# Editing a nanobody against a (2Fe-2S)-binding protein

The starting design is a 123-residue nanobody whose three CDR loops rest against strands and loops of its target, a (2Fe-2S)-binding protein from Pseudomonadota. All structures and outcomes here are computed predictions, untested by experiment.

Target: MAFTPITPADMAPGTSRFVQHAGAAFLVVRDGDGTLHALDGLCSHALLPLEGARVRRGHVLCPHHGARFEIATGAAKGPPAHCGLRTWPVREKDAMIELDLSA

Starting design: QLQLQESGPGLVKPSETLSLTCTVSGGLSGFGAYIWGWIRQPPGKGLEWIGHIYDGRYTNYNPSLENRVTISVDTSKNQFSLKLSSVTAADTAVYYCARLAFVSVGRFEPDVRGQGTLVTVSS

In silico complex, binder last:
């Protein structure tokens, strides 16, 4: 277990933030209820960045091709995405959002 | 520090398959979070991207090579591999494995690279 600070915890509920760390890309989501989630930052369809992904009713929407992914599981919710995104353990500590990259 | 080391035969006969393994060591956490790739430098030429693999399964290959290239991962050993089939003398090059950093759409650049291994294709 290796939690690593990656971005400040100043995220409003219902928002997402594209974050890079050591060349890897992640999408951090603070859900409408304040719960944090972390997903791969590159869309599985074309490895396009999920920067600017909208958060809607437990899903994120890829801004490039409209692919939908379930926030809690990363599951793809139909075309154009056929494979889901990985999820990463995430926590808030000392005003930072941290990911467990060993998962 | 993160270290990448290429291994495999330095001499391959024409029409056979070039096979290389990259072993990643040095305290890496989250091997699967990264993009792993192969590049090569033919004699007297610049670096040529061969391909990369993300999430252990999403591959992108140089279109000029794609019918002959397979990249795969063994996360249990922190290794990834290159197979290039049906080689010719044009495939003689120094081959490097690398961790690739996302820079922009369609652009990935090595942020850690192995020392390289010369593979000669010759009878």
């Amino acid at each position: 277990m290796a939690f690593t600070p990656i971005t400040p915890a100043d995220m409003a509920p219902g928002t997402s933030r594209f974050v890079q760390h050591a060349g890897a890309a992640f999408l951090v989501v603070r859900d409408g209820d304040g719960t944090l989630h972390a997903l791969d930052g590159l869309c599985s369809h074309a490895l396009l960045p999920l920067e600017g992904a909208r958060v809607r009713r437990g899903h994120v929407l890829c801004p490039h091709h409209g692919a939908r992914f379930e926030i809690a599981t990363g599951a793809a919710k139909g075309p154009p995405a056929h494979c889901g995104l990985r999820t990463w353990p995430v926590r808030e500590k000392d005003a930072m959002i941290e990911l467990d990259l060993s998962a | 520090q993160l270290q990448l080391q290429e291994s495999g035969p330095g001499l391959v006969k024409p029409s056979e398959t070039l096979s290389l393994t990259c072993t990643v060591s040095g305290g890496l956490s989250g091997f699967g979070a990264y993009i792993w790739g192969w590049i090569r430098q033919p004699p007297g030429k610049g670096l040529e991207w061969i391909g990369h693999i993300y999430d252990g399964r999403y591959t992108n290959y140089n279109p000029s090579l794609e019918n002959r290239v397979t990249i795969s991962v063994d996360t249990s050993k922190n290794q990834f591999s290159l197979k290039l089939s049906s080689v010719t003398a044009a495939d003689t090059a120094v081959y490097y494995c690398a961790r690739l950093a996302f820079v922009s759409v369609g652009r990935f650049e090595p942020d850690v690279r192995g020392q390289g291994t010369l593979v000669t294709v010759s009878s």

Numbering runs sequentially along each chain, without an antibody scheme. CDR1 meets target Phe26 and Trp88, CDR2 lies by target Asp40, Leu47 and Arg86, and CDR3 covers target Phe18, Leu42 and Pro49. Each variant edits the nanobody and is compared with its parent, the best design so far.

## p.Ala33Leu, p.Tyr58Gln, p.Phe102Trp

Ala33 touches target Phe26 and Trp88, Tyr58 meets target Ser44 and Cys83, and Phe102 covers target Phe18, Leu42 and Pro49. What do leucine, glutamine and tryptophan do in their places?

Result: Predicted affinity falls, and no reliable pose emerges. The larger side chains at 33 and 102 may crowd their hydrophobic sites.

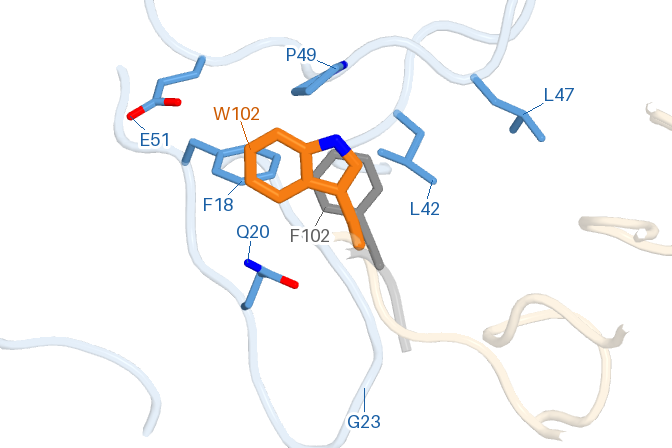
The p.Phe102Trp edit, old side chain gray and new orange, is shown with target Phe18, Leu42 and Pro49 in blue. Dashes in these pictures mark polar contacts in a single prediction; the discussion ignores those that don't recur across predictions.

## p.Ala33Leu, p.Tyr34Ile, p.Tyr54Asn

Ala33 faces the target's aromatic pair, Tyr34 touches target Ala22 and Ala24, and Tyr54 lies against target Leu42 and Leu47. How does replacing all three turn out?

Result: Computed binding goes down sharply, leaving the placement uncertain. Removing two rings while enlarging Ala33 plausibly spoils the fit.

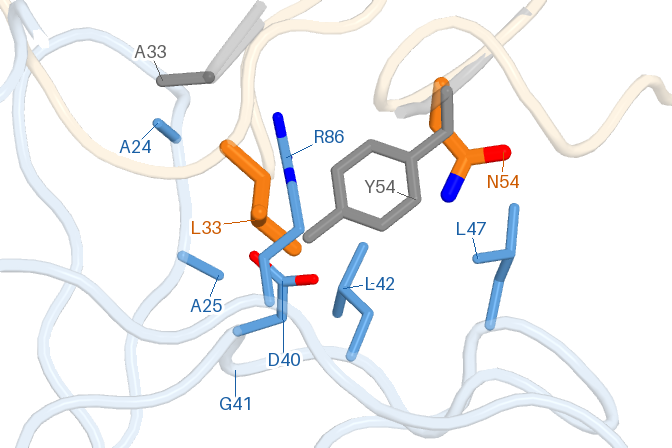
Overlaid on the parent's pose, p.Ala33Leu and p.Tyr54Asn appear with target Ala24, Leu42 and Leu47.

## p.Ser29Ile, p.Gly30Leu, p.Asp111Thr

Ser29 grazes target Ala2, Leu101 and Ser102, while Asp111 brushes target Ala22 and Gly23. Gly30 shares a backbone hydrogen bond with target Leu101. What follows from making these positions less polar?

Result: The edits are predicted to impair binding severely, with no dependable pose. Glycine may permit a backbone shape that leucine disfavors.

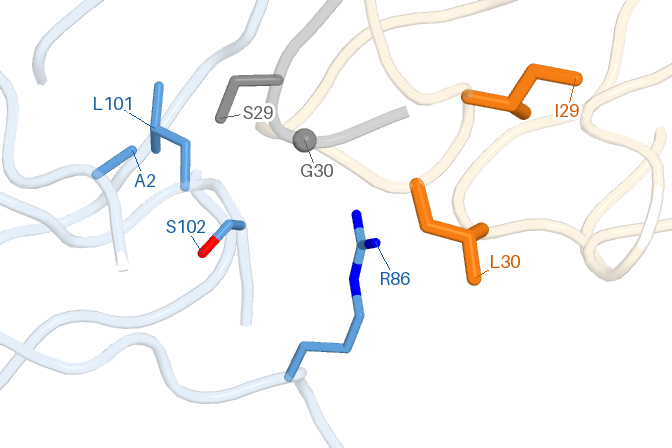
Target Ala2, Leu101 and Ser102 accompany p.Gly30Leu and p.Ser29Ile, superimposed on the parent's pose.

## p.Gly32Arg, p.Tyr54Lys, p.Tyr58Val

Gly32 hydrogen-bonds through its backbone to target Arg86. Tyr54 contacts target Leu42 and Leu47, and Tyr58 contacts target Ser44 and Cys83. How do two positive charges and a valine fare?

Result: Predicted affinity rises greatly, and this variant becomes the parent. Lys54 forms a salt bridge with target Asp40 while still touching target Leu47, and Val58 rests on target Ser44 and Leu47. Elsewhere, Arg57 gains a hydrogen bond to the target's Gly84 backbone, and Phe102 reaches target Gln20.

Lysine plausibly suits a site where an acid adjoins a leucine, since it carries its charge on a hydrocarbon stem. Arg32, however, lies against target Arg86 despite their like charges, and no single edit can take the credit.

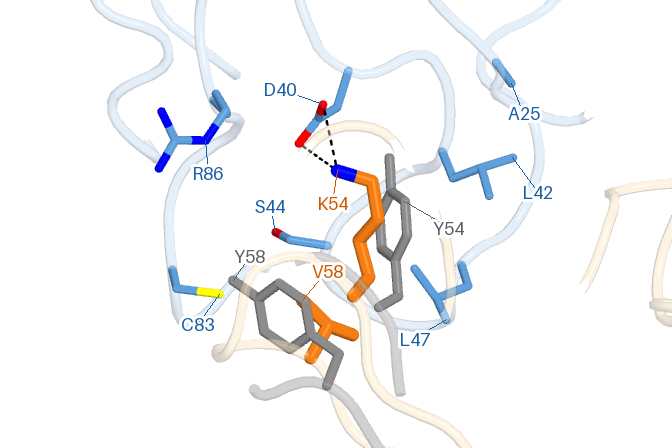
The edits p.Tyr54Lys and p.Tyr58Val are shown with target Asp40, Ser44 and Leu47.

## p.Ser29Val, p.Arg32Glu, p.Leu100Asn, p.Phe102Gln

Ser29 and Leu100 make only glancing contact, and Arg32 adjoins target Arg86. Phe102 covers the target's Phe18 patch and shares a backbone hydrogen bond with target Gly23. What does this set, including a charge reversal, do?

Result: The variant is far inferior by the score and cannot be placed reliably. Losing hydrophobic contact at 102 may outweigh any attraction between Glu32 and target Arg86.

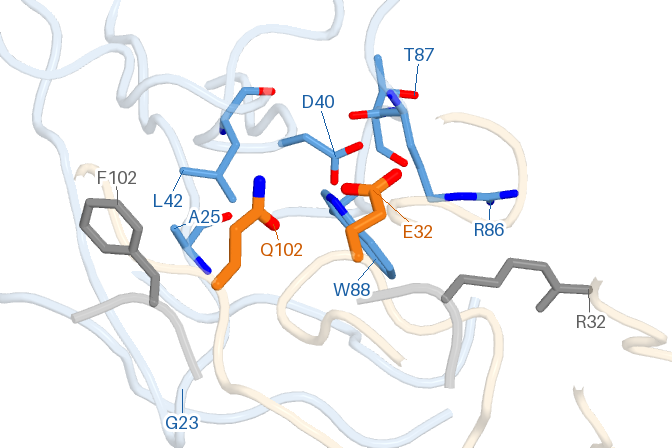
Laid onto the parent's pose, p.Phe102Gln and p.Arg32Glu appear with target Gly23, Leu42 and Arg86.

## p.Arg32Leu, p.Ala33Pro, p.Ala101Asp, p.Phe102Tyr

Arg32 meets target Arg86, Ala33 meets target Phe26 and Trp88, Ala101 skims target Gly23, and Phe102 occupies the target's Phe18 patch. Which way do these edits move the prediction?

Result: Computed binding drops steeply, and the pose is unresolved. Proline could distort CDR1, or the new polar groups in CDR3 could be costly to bury.

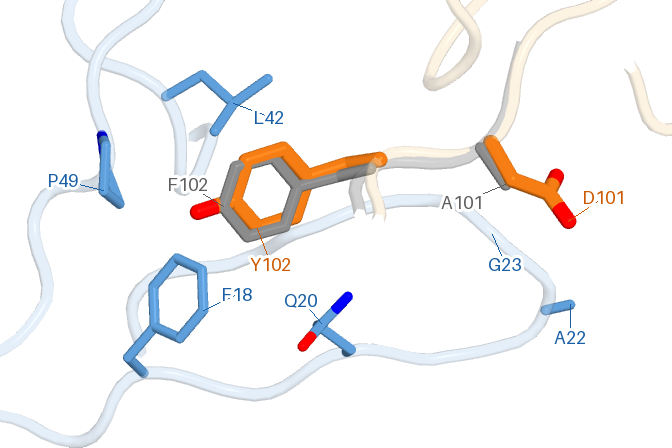
Target Phe18, Gly23 and Leu42 are drawn with p.Phe102Tyr and p.Ala101Asp.

## p.Ile35Val, p.Gly56Ser, p.Phe102Leu, p.Asp111Gln

Ile35 grazes target Leu42, Gly56 has no consistent contact, and Asp111 brushes target Ala22 and Gly23. Phe102 touches target Phe18, Gln20, Leu42 and Pro49. How do the replacements compare?

Result: Together they are predicted to improve binding, and all four pass into the new parent. Gln111 hydrogen-bonds to the target's Ala22 backbone. Leu102 keeps only target Phe18 and Pro49, while Val35 and Ser56 remain peripheral.

Asn60 gains a hydrogen bond to the target's Ala46 backbone, and Lys54 now also presses against target Asp40. Tyr34 trades target Ala22 for Gly23, and Asp55 loses its packing against target Arg86. The new hydrogen bonds may more than repay the lost contacts.

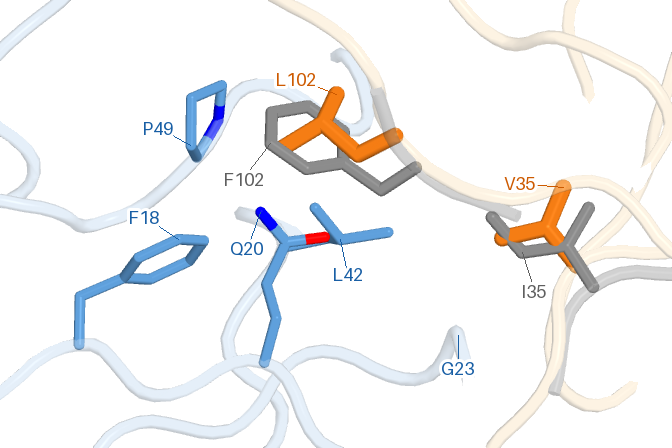
The edits p.Phe102Leu and p.Ile35Val appear with target Phe18, Leu42 and Pro49.

## p.Ser29Val, p.Ala101Ser, p.Leu102Ser, p.Phe108Met

Ser29 skims the target's C-terminal end. Ala101 touches target Gly23, Leu102 covers target Phe18 and Pro49, and Phe108 meets target Leu42. What happens when all four change?

Result: Predicted affinity falls a long way, with no trustworthy pose. Serine is probably too small and polar to replace Leu102, though the other edits may contribute.

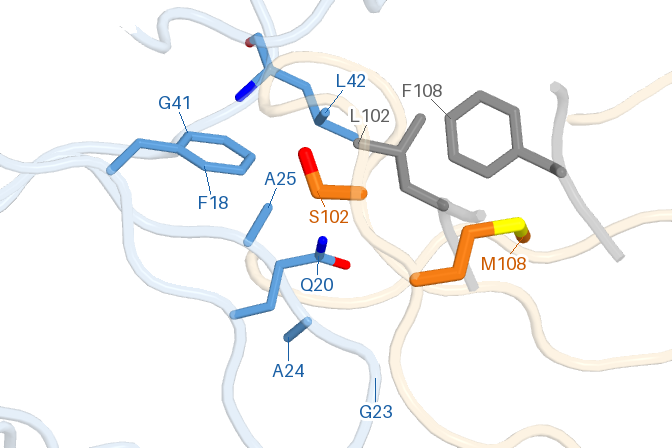
Superimposed on the parent's pose, p.Phe108Met and p.Leu102Ser appear with target Phe18 and Leu42.

## p.Arg99Lys, p.Leu102Gln, p.Phe108Met

Arg99 hydrogen-bonds to the target's Ala22 backbone, while Leu102 and Phe108 cover target Phe18, Pro49 and Leu42. How do lysine, glutamine and methionine serve here?

Result: They are predicted to diminish binding greatly, and the placement is unclear. Again, a polar residue at 102 and loss of the ring at 108 may weaken hydrophobic packing.

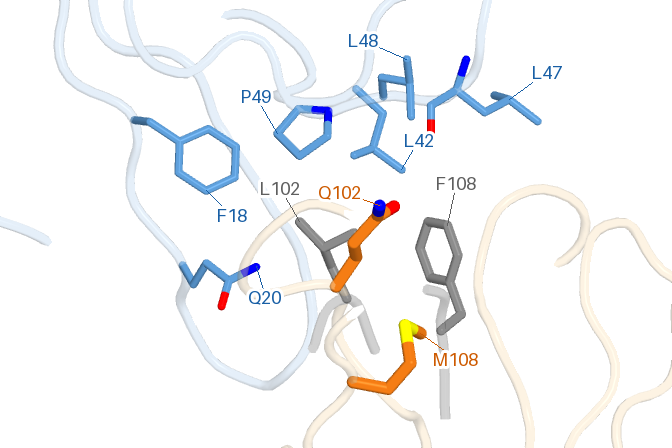
Target Phe18, Leu42 and Pro49 are shown with p.Leu102Gln and p.Phe108Met.

## p.Ala33Trp, p.Tyr34Phe, p.Val58Tyr, p.Ala101Tyr

Ala33 contacts target Phe26 and Trp88, Tyr34 contacts target Gly23 and Ala24, Val58 meets target Ser44 and Leu47, and Ala101 meets target Gly23. What does added aromatic bulk do?

Result: By the score, this variant is far inferior. Trp33 additionally reaches target Ala24 and Leu101, Tyr58 adds target Cys83 and a hydrogen bond to the target's Gly84 backbone, and Phe34 and Tyr101 keep the old contacts. Yet Gly30 and Arg99 lose their hydrogen bonds to the target's backbone. The bulk may displace the loops, costing more than the extra contact provides.

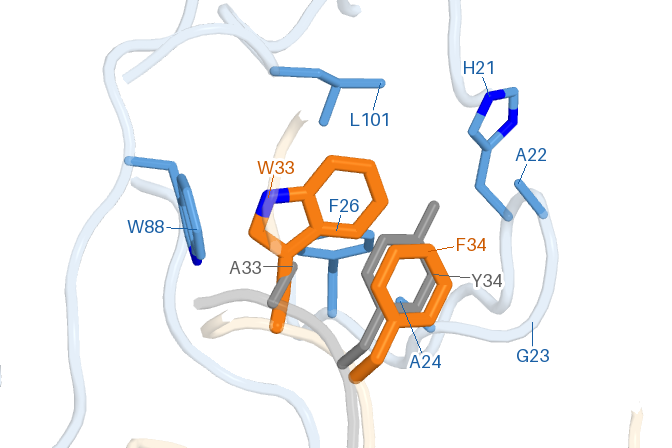
The edits p.Ala33Trp and p.Tyr34Phe are drawn with target Ala24, Phe26 and Trp88.

## p.Val58Tyr, p.Asn60Lys, p.Gln111Asp

Val58 touches target Ser44 and Leu47. Asn60 and Gln111 hydrogen-bond to the target's backbone at Ala46 and Ala22, respectively. What comes of two reversions and a lysine?

Result: Computed binding goes down. Tyr58 exchanges target Leu47 for Cys83 and bonds to the target's Gly84 backbone, but Lys60 makes no lasting contact and Asp111 only grazes the surface. The lost amide hydrogen bonds are a likely cause; aspartate, for example, cannot donate one to a backbone carbonyl.

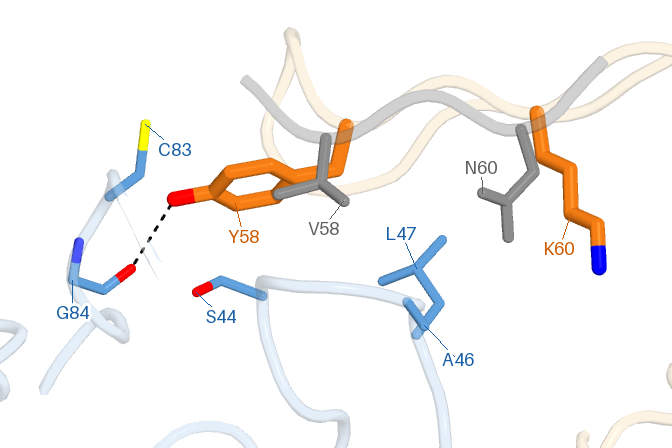
Target Ser44, Ala46 and Cys83 accompany p.Val58Tyr and p.Asn60Lys.

## p.Ala33Asn, p.Asp55Trp, p.Phe108Ile

Ala33 rests on target Phe26 and Trp88, Asp55 sits near the like charge of target Asp40, and Phe108 touches target Leu42. How does this trio of edits fare?

Result: It is predicted to impair binding heavily, and no pose is convincing. Poorer packing at 33 or 108, or crowding at 55, may outweigh any relief of repulsion.

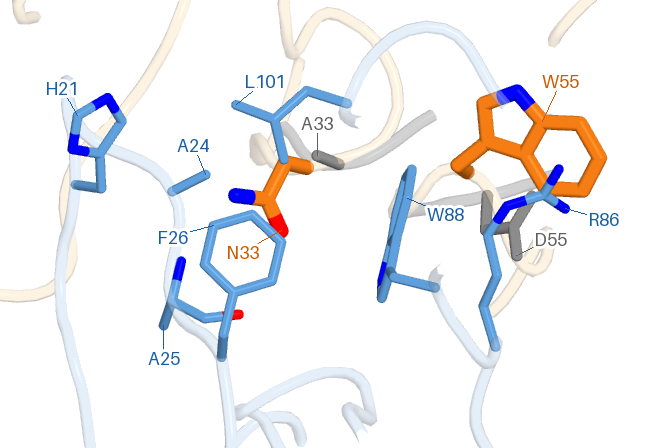
Overlaid on the parent's pose, p.Ala33Asn and p.Asp55Trp appear with target Phe26, Arg86 and Trp88.

## p.Arg32Asp, p.Ala101Asn, p.Gln111His

Arg32 lies against target Arg86, Ala101 against target Gly23, and Gln111 bonds to the target's Ala22 backbone. What happens with an acid at 32 and these CDR3 edits?

Result: Predicted affinity falls sharply, without a settled pose. Asparagine and histidine may fit poorly against the target's backbone, so the charge reversal cannot be judged alone.

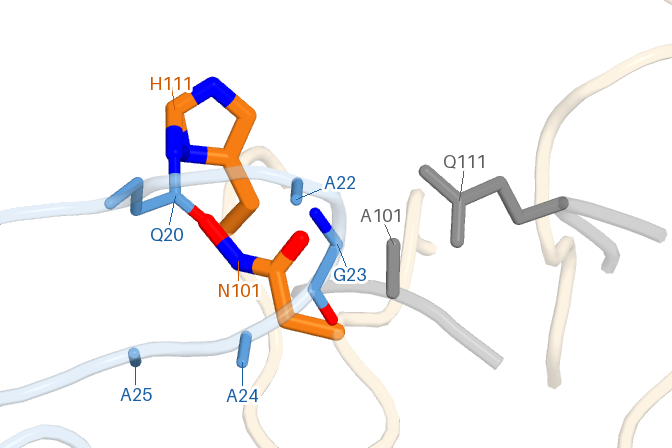
The edits p.Ala101Asn and p.Gln111His are shown with target Ala22 and Gly23.

## p.Ser29Asn, p.Ala33Gly, p.Lys54Tyr, p.Asp55Tyr

Ser29 brushes target Leu101 and Ser102, and Ala33 touches target Phe26 and Trp88. Lys54 pairs with target Asp40, with binder Asp55 close by. What is the effect of editing both loops?

Result: The variant is much inferior by the score, and its position is uncertain. Removing the salt-bridging lysine and the methyl group at 33 probably contributes.

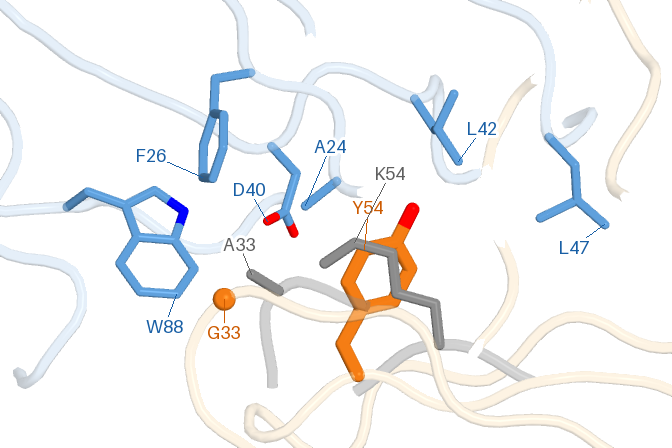
Target Phe26, Asp40, Leu47 and Trp88 are drawn with p.Lys54Tyr and p.Ala33Gly.

## p.Asn60His, p.Leu102Ile, p.Phe108Ser

Asn60 bonds to the target's Ala46 backbone, Leu102 meets target Phe18 and Pro49, and Phe108 meets target Leu42. How do histidine, isoleucine and serine compare?

Result: Computed binding goes far down, with no reliable placement. Serine at 108 likely leaves target Leu42 uncovered, and isoleucine's different branching may also matter.

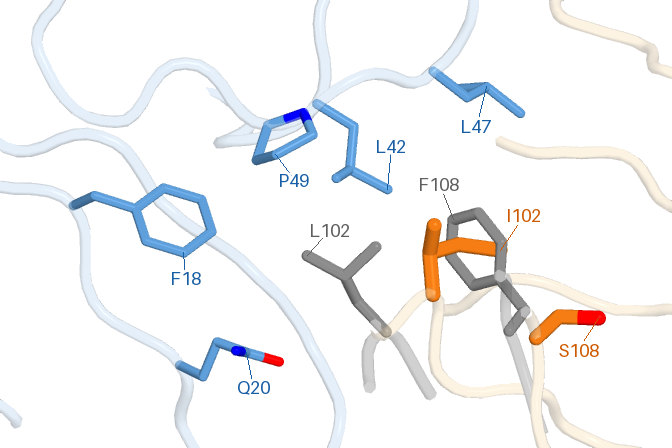
Laid onto the parent's pose, p.Leu102Ile and p.Phe108Ser appear with target Phe18, Leu42 and Pro49.

## p.Gly30Arg, p.Arg57Leu, p.Leu102Phe, p.Gln111Tyr

Gly30, Arg57 and Gln111 hydrogen-bond to the target's backbone at Leu101, Gly84 and Ala22, respectively. Leu102 touches target Phe18 and Pro49. What follows from replacing them?

Result: The edits are predicted to diminish binding severely, leaving the pose in doubt. Earlier parents accommodate Phe102, so disruption of the hydrogen bonds seems the likelier cause.

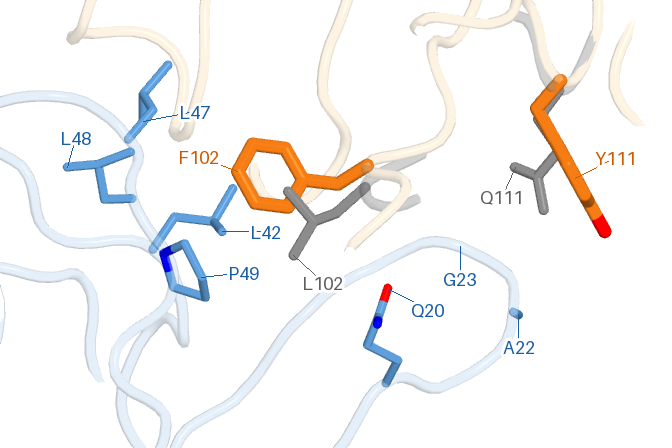
Target Ala22, Leu42 and Pro49 accompany p.Leu102Phe and p.Gln111Tyr, superimposed on the parent's pose.

## p.Arg57Trp, p.Leu100Asn, p.Gly106Pro

Arg57 touches target Cys83 and bonds to the target's Gly84 backbone. Leu100 skims target Gly23, and Gly106 skims target Leu48. Where does this combination lead?

Result: Predicted affinity falls greatly. Trp57 lies along target Cys83, Gly84 and Leu85 without the hydrogen bond, Asn100 stays marginal, and Pro106 has no consistent contact. Asn60 also loses its hydrogen bond and Leu102 leaves target Pro49, suggesting that both CDR2 and CDR3 shift.

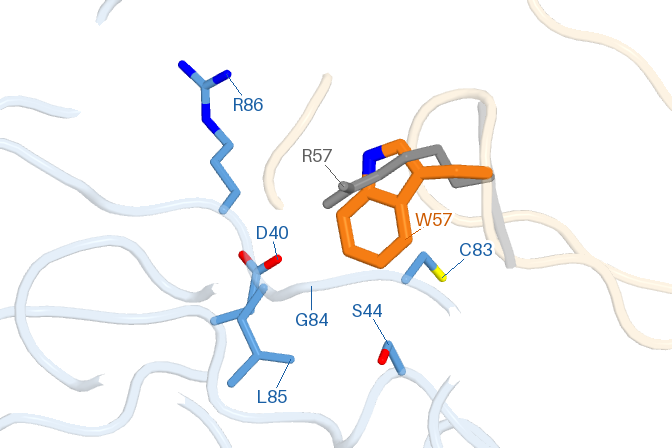
The p.Arg57Trp edit is shown with target Cys83, Gly84 and Leu85.

## The final design and what the target wants

The best design combines p.Gly32Arg, p.Tyr54Lys and p.Tyr58Val with p.Ile35Val, p.Gly56Ser, p.Phe102Leu and p.Asp111Gln. Its predicted binding is far better than the starting design's, and its interface is modelled with moderate confidence.

Final design: QLQLQESGPGLVKPSETLSLTCTVSGGLSGFRAYVWGWIRQPPGKGLEWIGHIKDSRVTNYNPSLENRVTISVDTSKNQFSLKLSSVTAADTAVYYCARLALVSVGRFEPQVRGQGTLVTVSS

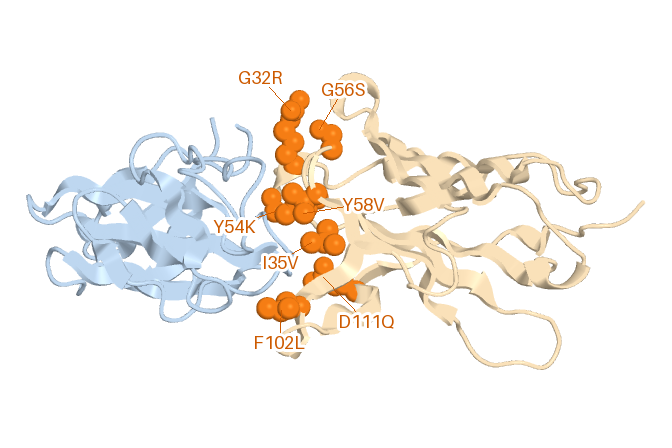
The final complex shows the target in pale blue and the binder in pale orange, with side chains that differ from the start as orange spheres.

Because the edits come in groups, preferences at single positions are inferences. The predictions favor hydrophobic cover for target Phe18, Pro49 and Leu42, supplied by binder Leu102, Val105 and Phe108. They favor small side chains at binder positions 33 and 101, facing the target's aromatic pair and its Gly23. In CDR2, they favor lysine at 54 to pair with target Asp40, and compact valine at 58 beside target Leu47.

Hydrogen bonds to the target's backbone complete the interface, through the binder's Gly30 and its polar Arg57, Asn60, Arg99 and Gln111. The predictions disfavor combinations that give up these bonds, put polar residues at 102, remove the ring at 108, or add bulk at 33 and 101, even when that bulk touches more of the target.